# Substitutions in a minibinder against a YbaK-associated domain

The target was a YbaK/aminoacyl-tRNA synthetase-associated domain-containing protein from Bacteria candidate phyla.

Target sequence: MSPYEKIIELLKTNSVWFEKLEHEPVYTSEQAAAVRGMDLESGAKALLFKADNDFVLVVLGGHKKVDWKKLKQLLAVKKIRMATSEEVIDQMGVEVGACYPFGNVAGLRTLADKSLAEQEIISCNPGRHDVSFKFKFVDYQKLVNPELVTVTSS

Starting minibinder: NKESDANSPLSKIIKILVDILQKTEDKDIQYIVIKILIFIVENMKVNKKQLKEMFKDAGLFEWSMQPEQVGDFDFAKELLAELKKKLQ

All structures and binding outcomes below were computed, and none was measured.

## Trial 1: Q22->T, E62->Q, Q66->I, Q69->D

With these substitutions in the starting design, predicted binding was greatly weakened, and no reliable pose emerged. Binder Q22 had hydrogen-bonded to target S85, E62 to target G97 and H129, and Q69 to target K45, while Q66 had rested against target M82 and V96. Shorter side chains may have fallen short of their partners, but no single substitution could be blamed.

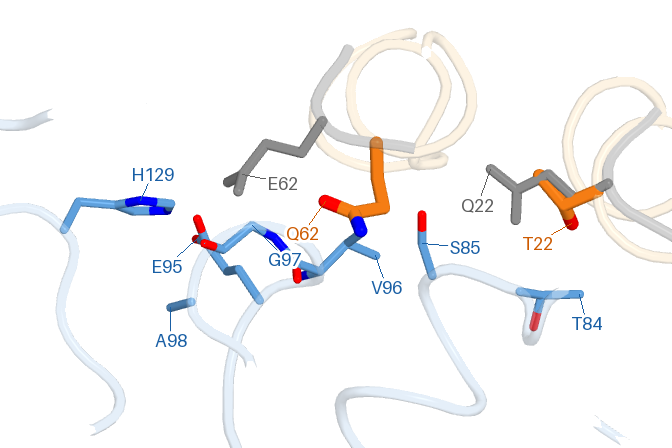
E62->Q and Q22->T laid onto the earlier pose near target T84, S85, E95 and H129, with old side chains gray, new ones orange and target residues blue. Dashes in these pictures mark polar contacts in a single prediction; the description keeps to bonds found in a majority of the models.

## Trial 2: E25->Q, E62->L, P67->A, Q69->D

The predicted binding outlook for this set was positive. In the binder's fourth helix, L62 gave up glutamate's hydrogen bonds but lay against target Y27, E95 and V96, removing a negative charge from beside E95. D69 turned a hydrogen bond with target K45 into a salt bridge. A67 settled against target M82, which proline had only grazed, and loop residue Q25 reached target R81 and the backbone of I80.

Better charge matching and closer packing plausibly contributed, though their shares were not separated. This variant became the running best.

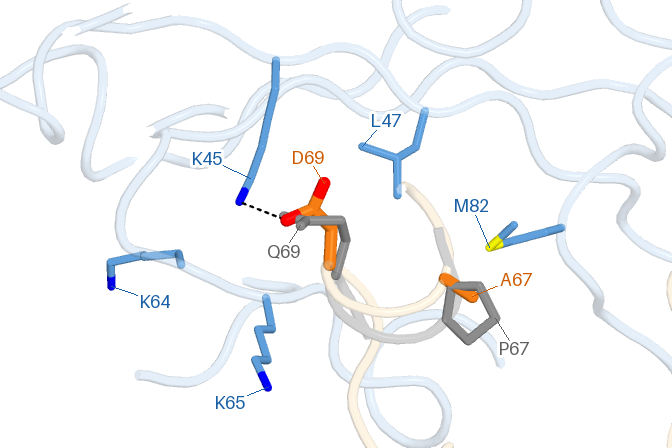
Q69->D and P67->A near target K45, L47 and M82.

## Trial 3: L62->D, D69->E, V70->I, D72->S

Recognition of the target was predicted to deteriorate with these substitutions. Binder D62 hydrogen-bonded to target S85 but left Y27 and E95, while binder Q22 and G59 each lost a hydrogen bond to S85. E69 and I70 kept their predecessors' partners, and S72 remained peripheral. Placing a carboxylate on a largely nonpolar patch at position 62 was therefore the likeliest cost, although it was not tested alone.

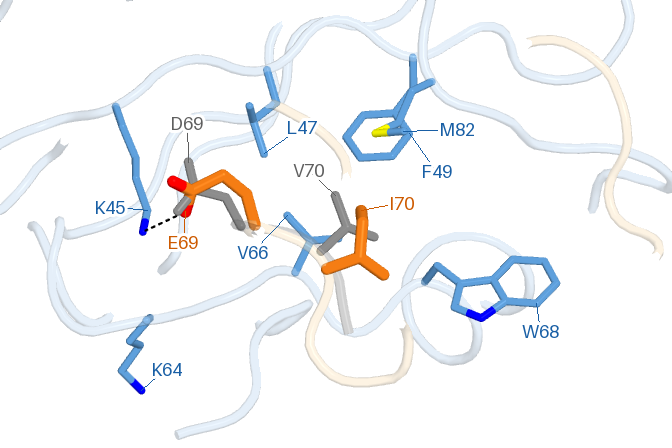
D69->E and V70->I near target K45, L47, F49, W68 and M82.

## Trial 4: Q25->M, A58->G, Q66->L, E68->A

This variant showed much poorer predicted binding, with no dependable placement on the target. Methionine could not repeat binder Q25's side-chain hydrogen bond to target I80, and leucine changed the shape that Q66 had presented to target L47 and V96. Binder A58 and E68 had made little contact, though glycine at 58 may have loosened the third helix.

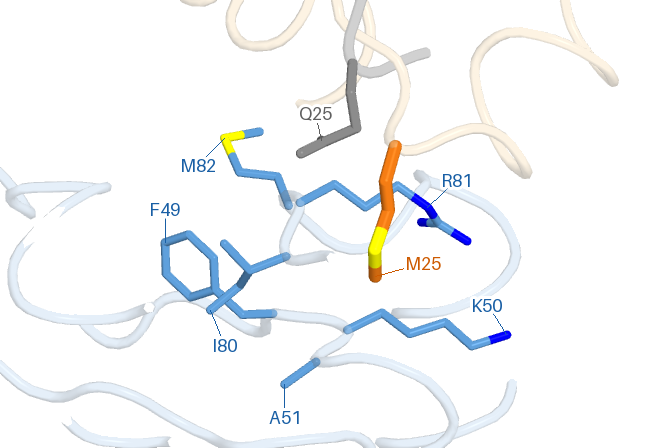
Q25->M laid onto the earlier pose near target I80, R81 and M82.

## Trial 5: D72->E

Carrying D72->E, the binder was predicted to be about as strong as the running best. The longer loop side chain reached target W68, which aspartate had only brushed, while binder Q25 slipped off target R81. The new contact brought no net benefit, and D72 was retained.

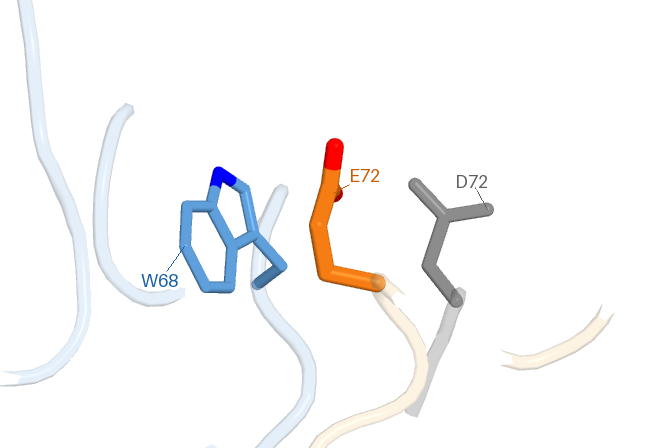
D72->E beside target W68.

## Trial 6: Q22->R, K23->L, A67->I, K77->H

With these changes, the binder was expected to bind worse. In its first helix, R22 formed a salt bridge with target E86 but gave up glutamine's hydrogen bonds to S85, and L23 kept target R81 but lost T84. Binder I67 made less contact with target M82 than the smaller alanine had, and H77 only skimmed target K65. The new salt bridge apparently could not make up for the losses.

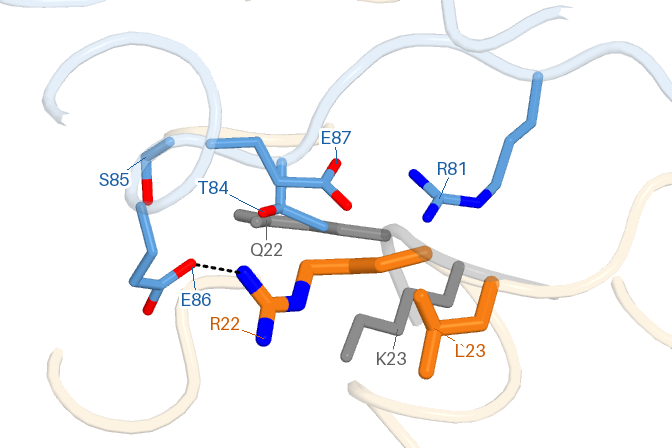
Q22->R and K23->L near target R81, T84, S85 and E86.

## Trial 7: K77->Y

When K77->Y was introduced into the running best, predicted binding weakened sharply, and the complex could not be modelled with confidence. Binder K77, in the fifth helix, had made no lasting contact with the target, so lost contacts did not explain this. The aromatic ring may have disturbed the binder's own packing or crowded the interface edge.

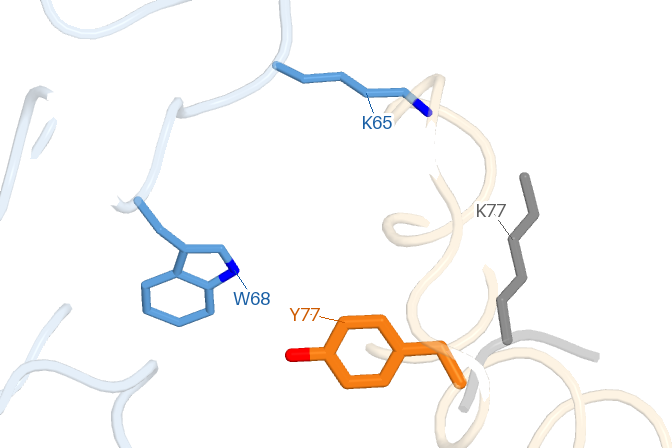
K77->Y laid onto the earlier pose near target K65 and W68.

## Trial 8: G71->P

The computed outlook for G71->P was strongly negative, and the pose was uncertain. Binder G71, in the loop after the fourth helix, had hydrogen-bonded through its backbone to target W68 and to the backbone of target V66. Proline lacks an amide hydrogen and cannot adopt many conformations open to glycine, so it probably broke this pairing.

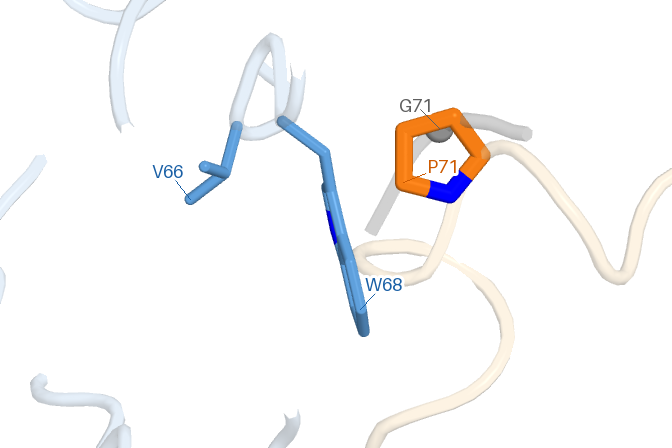
G71->P near target V66 and W68.

## Trial 9: Q22->T, K23->Q, D69->E, G71->L

Predicted recognition deteriorated severely with this combination, leaving no trustworthy pose. Binder Q22 and K23 had both rested on target T84, D69 had paired with target K45, and G71 with the backbone of target V66. E69 had preserved the salt bridge in trial 3, making it a less likely cause. Leucine may have strained the glycine loop, and threonine may have been too short to reach target S85.

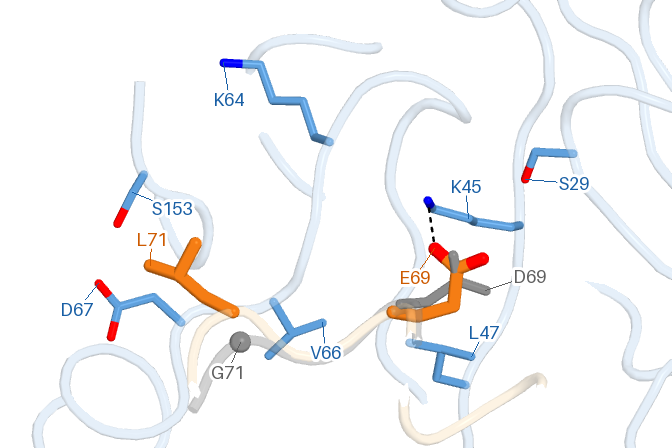
D69->E and G71->L near target K45, L47 and V66.

## Trial 10: Q22->L, G59->D, Q66->L, E68->Y

This variant showed far poorer binding in the prediction and found no convincing pose. Binder L22 had no polar group to offer target S85, and D59 replaced a loop glycine whose backbone had bonded to the same serine. Both changes could have undermined that polar site. The effects of L66, and of a bulky Y68 at the fringe near target K65, could not be separated from theirs.

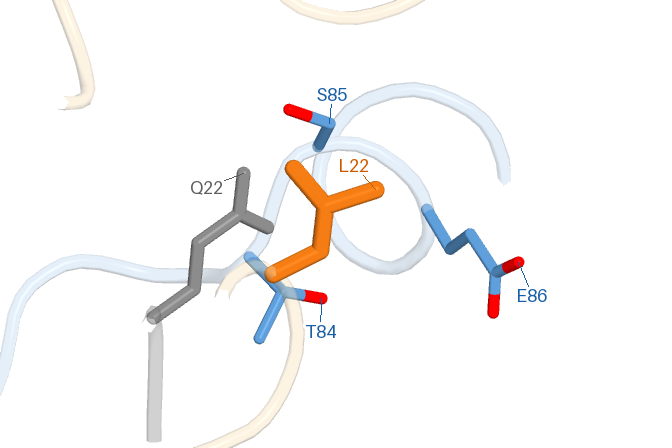
Q22->L laid onto the earlier pose near target T84, S85 and E86.

## Trial 11: Q22->I, M65->F, D69->I, D72->L

Carrying these hydrophobic substitutions, the binder was predicted to be much weaker than the running best, and its placement was unresolved. Binder I22 and I69 could not supply side-chain bonds to target S85 and K45. F65 put a rigid ring where methionine had met target Y27, and L72 replaced a peripheral charge. Denying polar target groups their partners was a plausible cause.

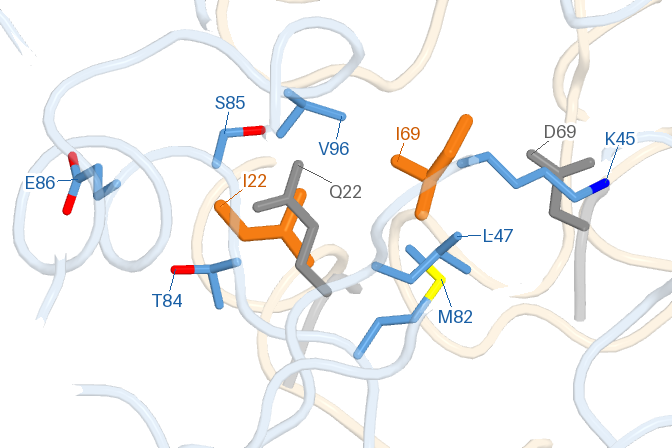
D69->I and Q22->I laid onto the earlier pose near target K45, L47, T84 and S85.

## Trial 12: L21->V

With L21->V alone, the binder was expected to bind far better. Neither residue at this first-helix position made steady contact with the target. Elsewhere, the backbones of binder A58 and E68 gained hydrogen bonds to target S85 and K65. However, binder K15 lost a salt bridge with target E86, Q25 left target R81, and K23 moved near that like-charged arginine.

These mixed changes did not explain so large a gain. The smaller side chain may have let the binder's helices settle differently. This variant became the running best.

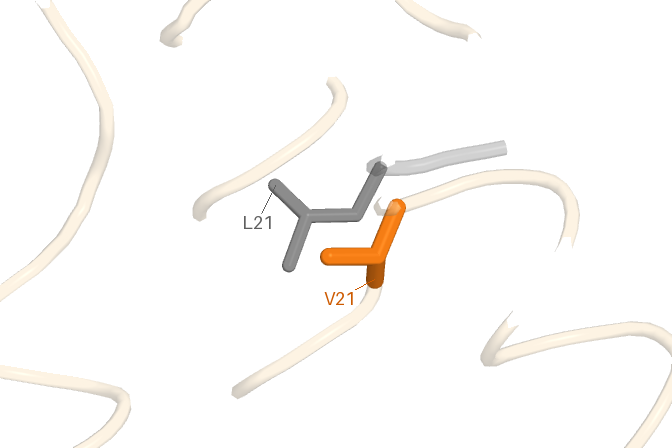
L21->V, with no target residue close enough to be drawn.

## Trial 13: D72->E

When D72->E was introduced into the new running best, predicted binding was essentially unchanged. Binder D72 now had no stable partner, and glutamate only grazed target W68. As in trial 5, the extra reach seemed to matter little, and D72 stayed.

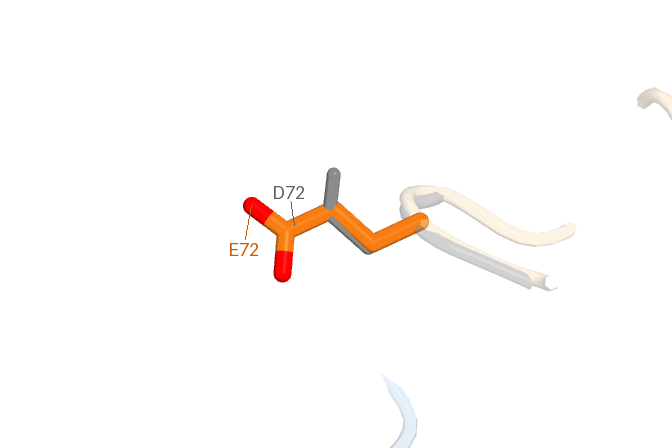
D72->E, with no target residue within drawing range.

## Trial 14: E53->Q

The predicted outlook for E53->Q was neutral. This position in the binder's third helix stayed clear of the target with either side chain, so removing its charge presumably mattered little. E53 was kept.

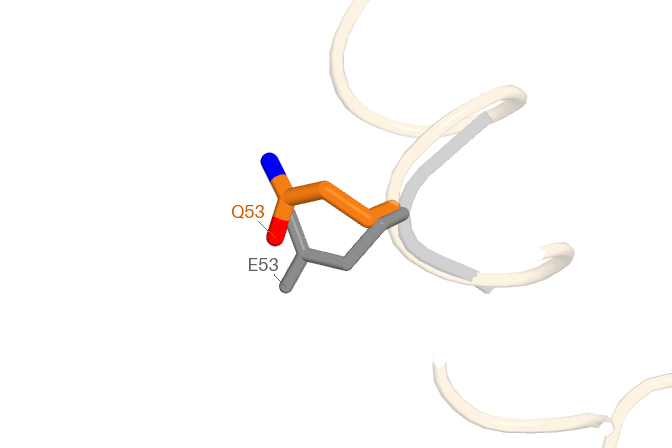
E53->Q, with no target residue near enough to show.

## Trial 15: G71->P

With G71->P, modelled recognition deteriorated greatly. This time a pose was available: binder P71 had lost the backbone hydrogen bond to target V66, and binder F73 had come away from target M82. That supported the inference from trial 8 that this loop depended on a backbone geometry and bonding that proline could not provide.

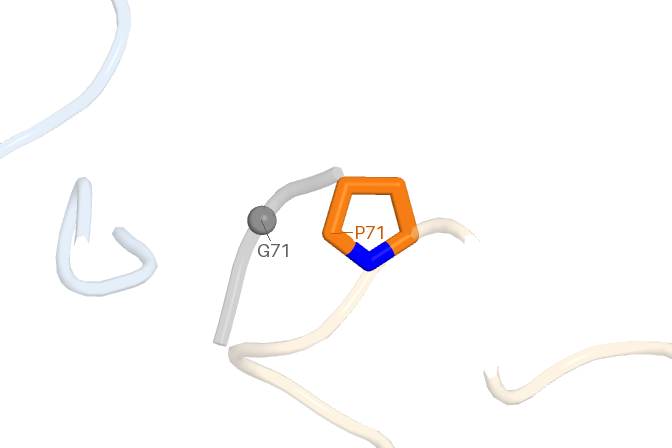
G71->P with the old binder laid onto the new pose and no target residue close enough to be drawn.

## Trial 16: L62->I

The L62->I variant showed poorer predicted binding. Isoleucine still met target Y27 and V96 but no longer reached E95. Binder W63 gained contact with target V96, while binder E68 lost its bond to target K65 and D69 left target L47. Since the two isomers are similarly hydrophobic, shape probably mattered: branching next to the backbone may have shifted the fourth helix.

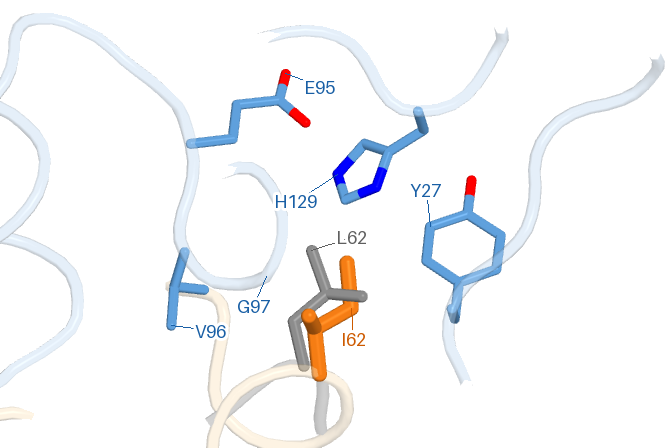
L62->I near target Y27, E95 and V96.

## Trial 17: D69->N

Carrying D69->N, the binder was predicted to be about level with the running best. Binder N69 replaced the salt bridge to target K45 with a hydrogen bond, while keeping contact with target L47 and the backbone bond to V66. A neutral acceptor apparently sufficed, which cautioned against crediting the gain in trial 2 to that salt bridge. D69 remained.

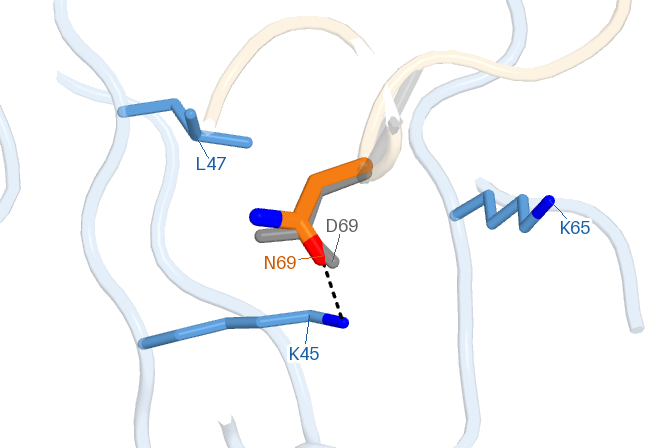
D69->N near target K45, L47 and K65.

## Trial 18: D69->S

With D69->S, the binder was expected to bind about equally well. Binder S69 lost contact with target L47 but still hydrogen-bonded to target K45 and, through its backbone, to V66. Those polar links seemed to matter more than side-chain size or charge. The substitution was not carried forward.

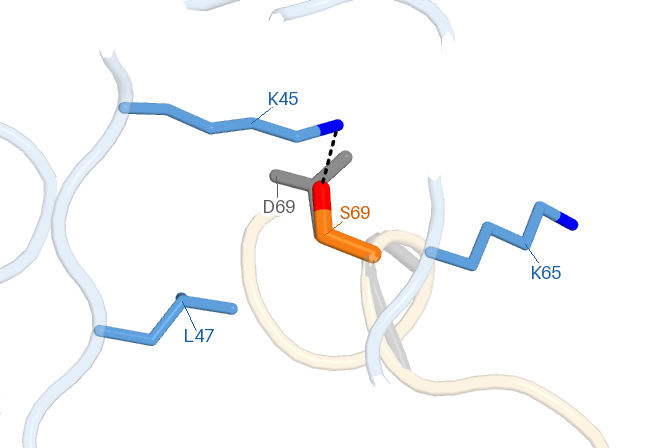
D69->S near target K45, L47 and K65.

## The final design

The best design came from trial 12 and carried L21->V, E25->Q, E62->L, P67->A and Q69->D. It had a confidently modelled interface and was predicted to bind far better than the start.

Final sequence: NKESDANSPLSKIIKILVDIVQKTQDKDIQYIVIKILIFIVENMKVNKKQLKEMFKDAGLFLWSMQAEDVGDFDFAKELLAELKKKLQ

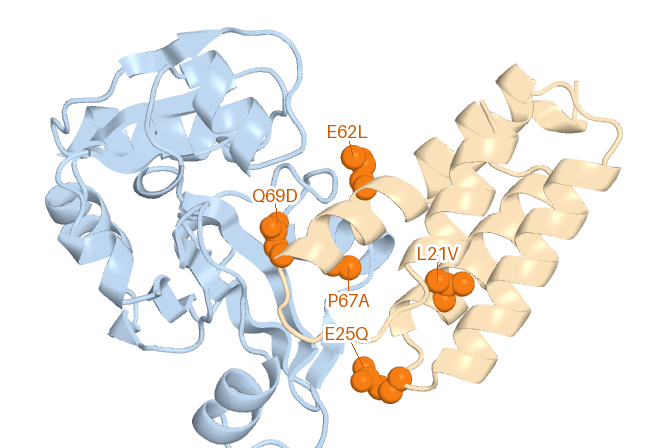
The whole final complex, with the target pale blue, the binder pale orange and side chains that differ from the start as orange spheres.

## What this target wants from a binder

The predictions favored an interface carried by the binder's fourth helix and following loop. Leucine suited binder position 62, against target Y27, E95 and V96, better than isoleucine did. Binder W63, Q66, a small A67, V70 and F73 gathered around target M82, with V70 also reaching target F49 and W68, and binder M65 resting on target Y27. None of these other packing residues was varied alone.

Among polar contacts, the predictions favored a hydrogen-bond acceptor at binder 69 for target K45, with aspartate, asparagine and serine all serving, and glycine at 71 for backbone pairing with target V66. Binder Q22 bonded to target S85, and every variant replacing it fared worse, though always alongside other substitutions.

Away from direct contact, the predictions strongly favored valine over leucine at binder 21 and were indifferent to the conservative changes at 53 and 72. They argued most strongly against proline at 71 and tyrosine at 77 and, more tentatively, against aspartate at 62 or hydrophobic replacements for the binder residues facing target K45 and S85.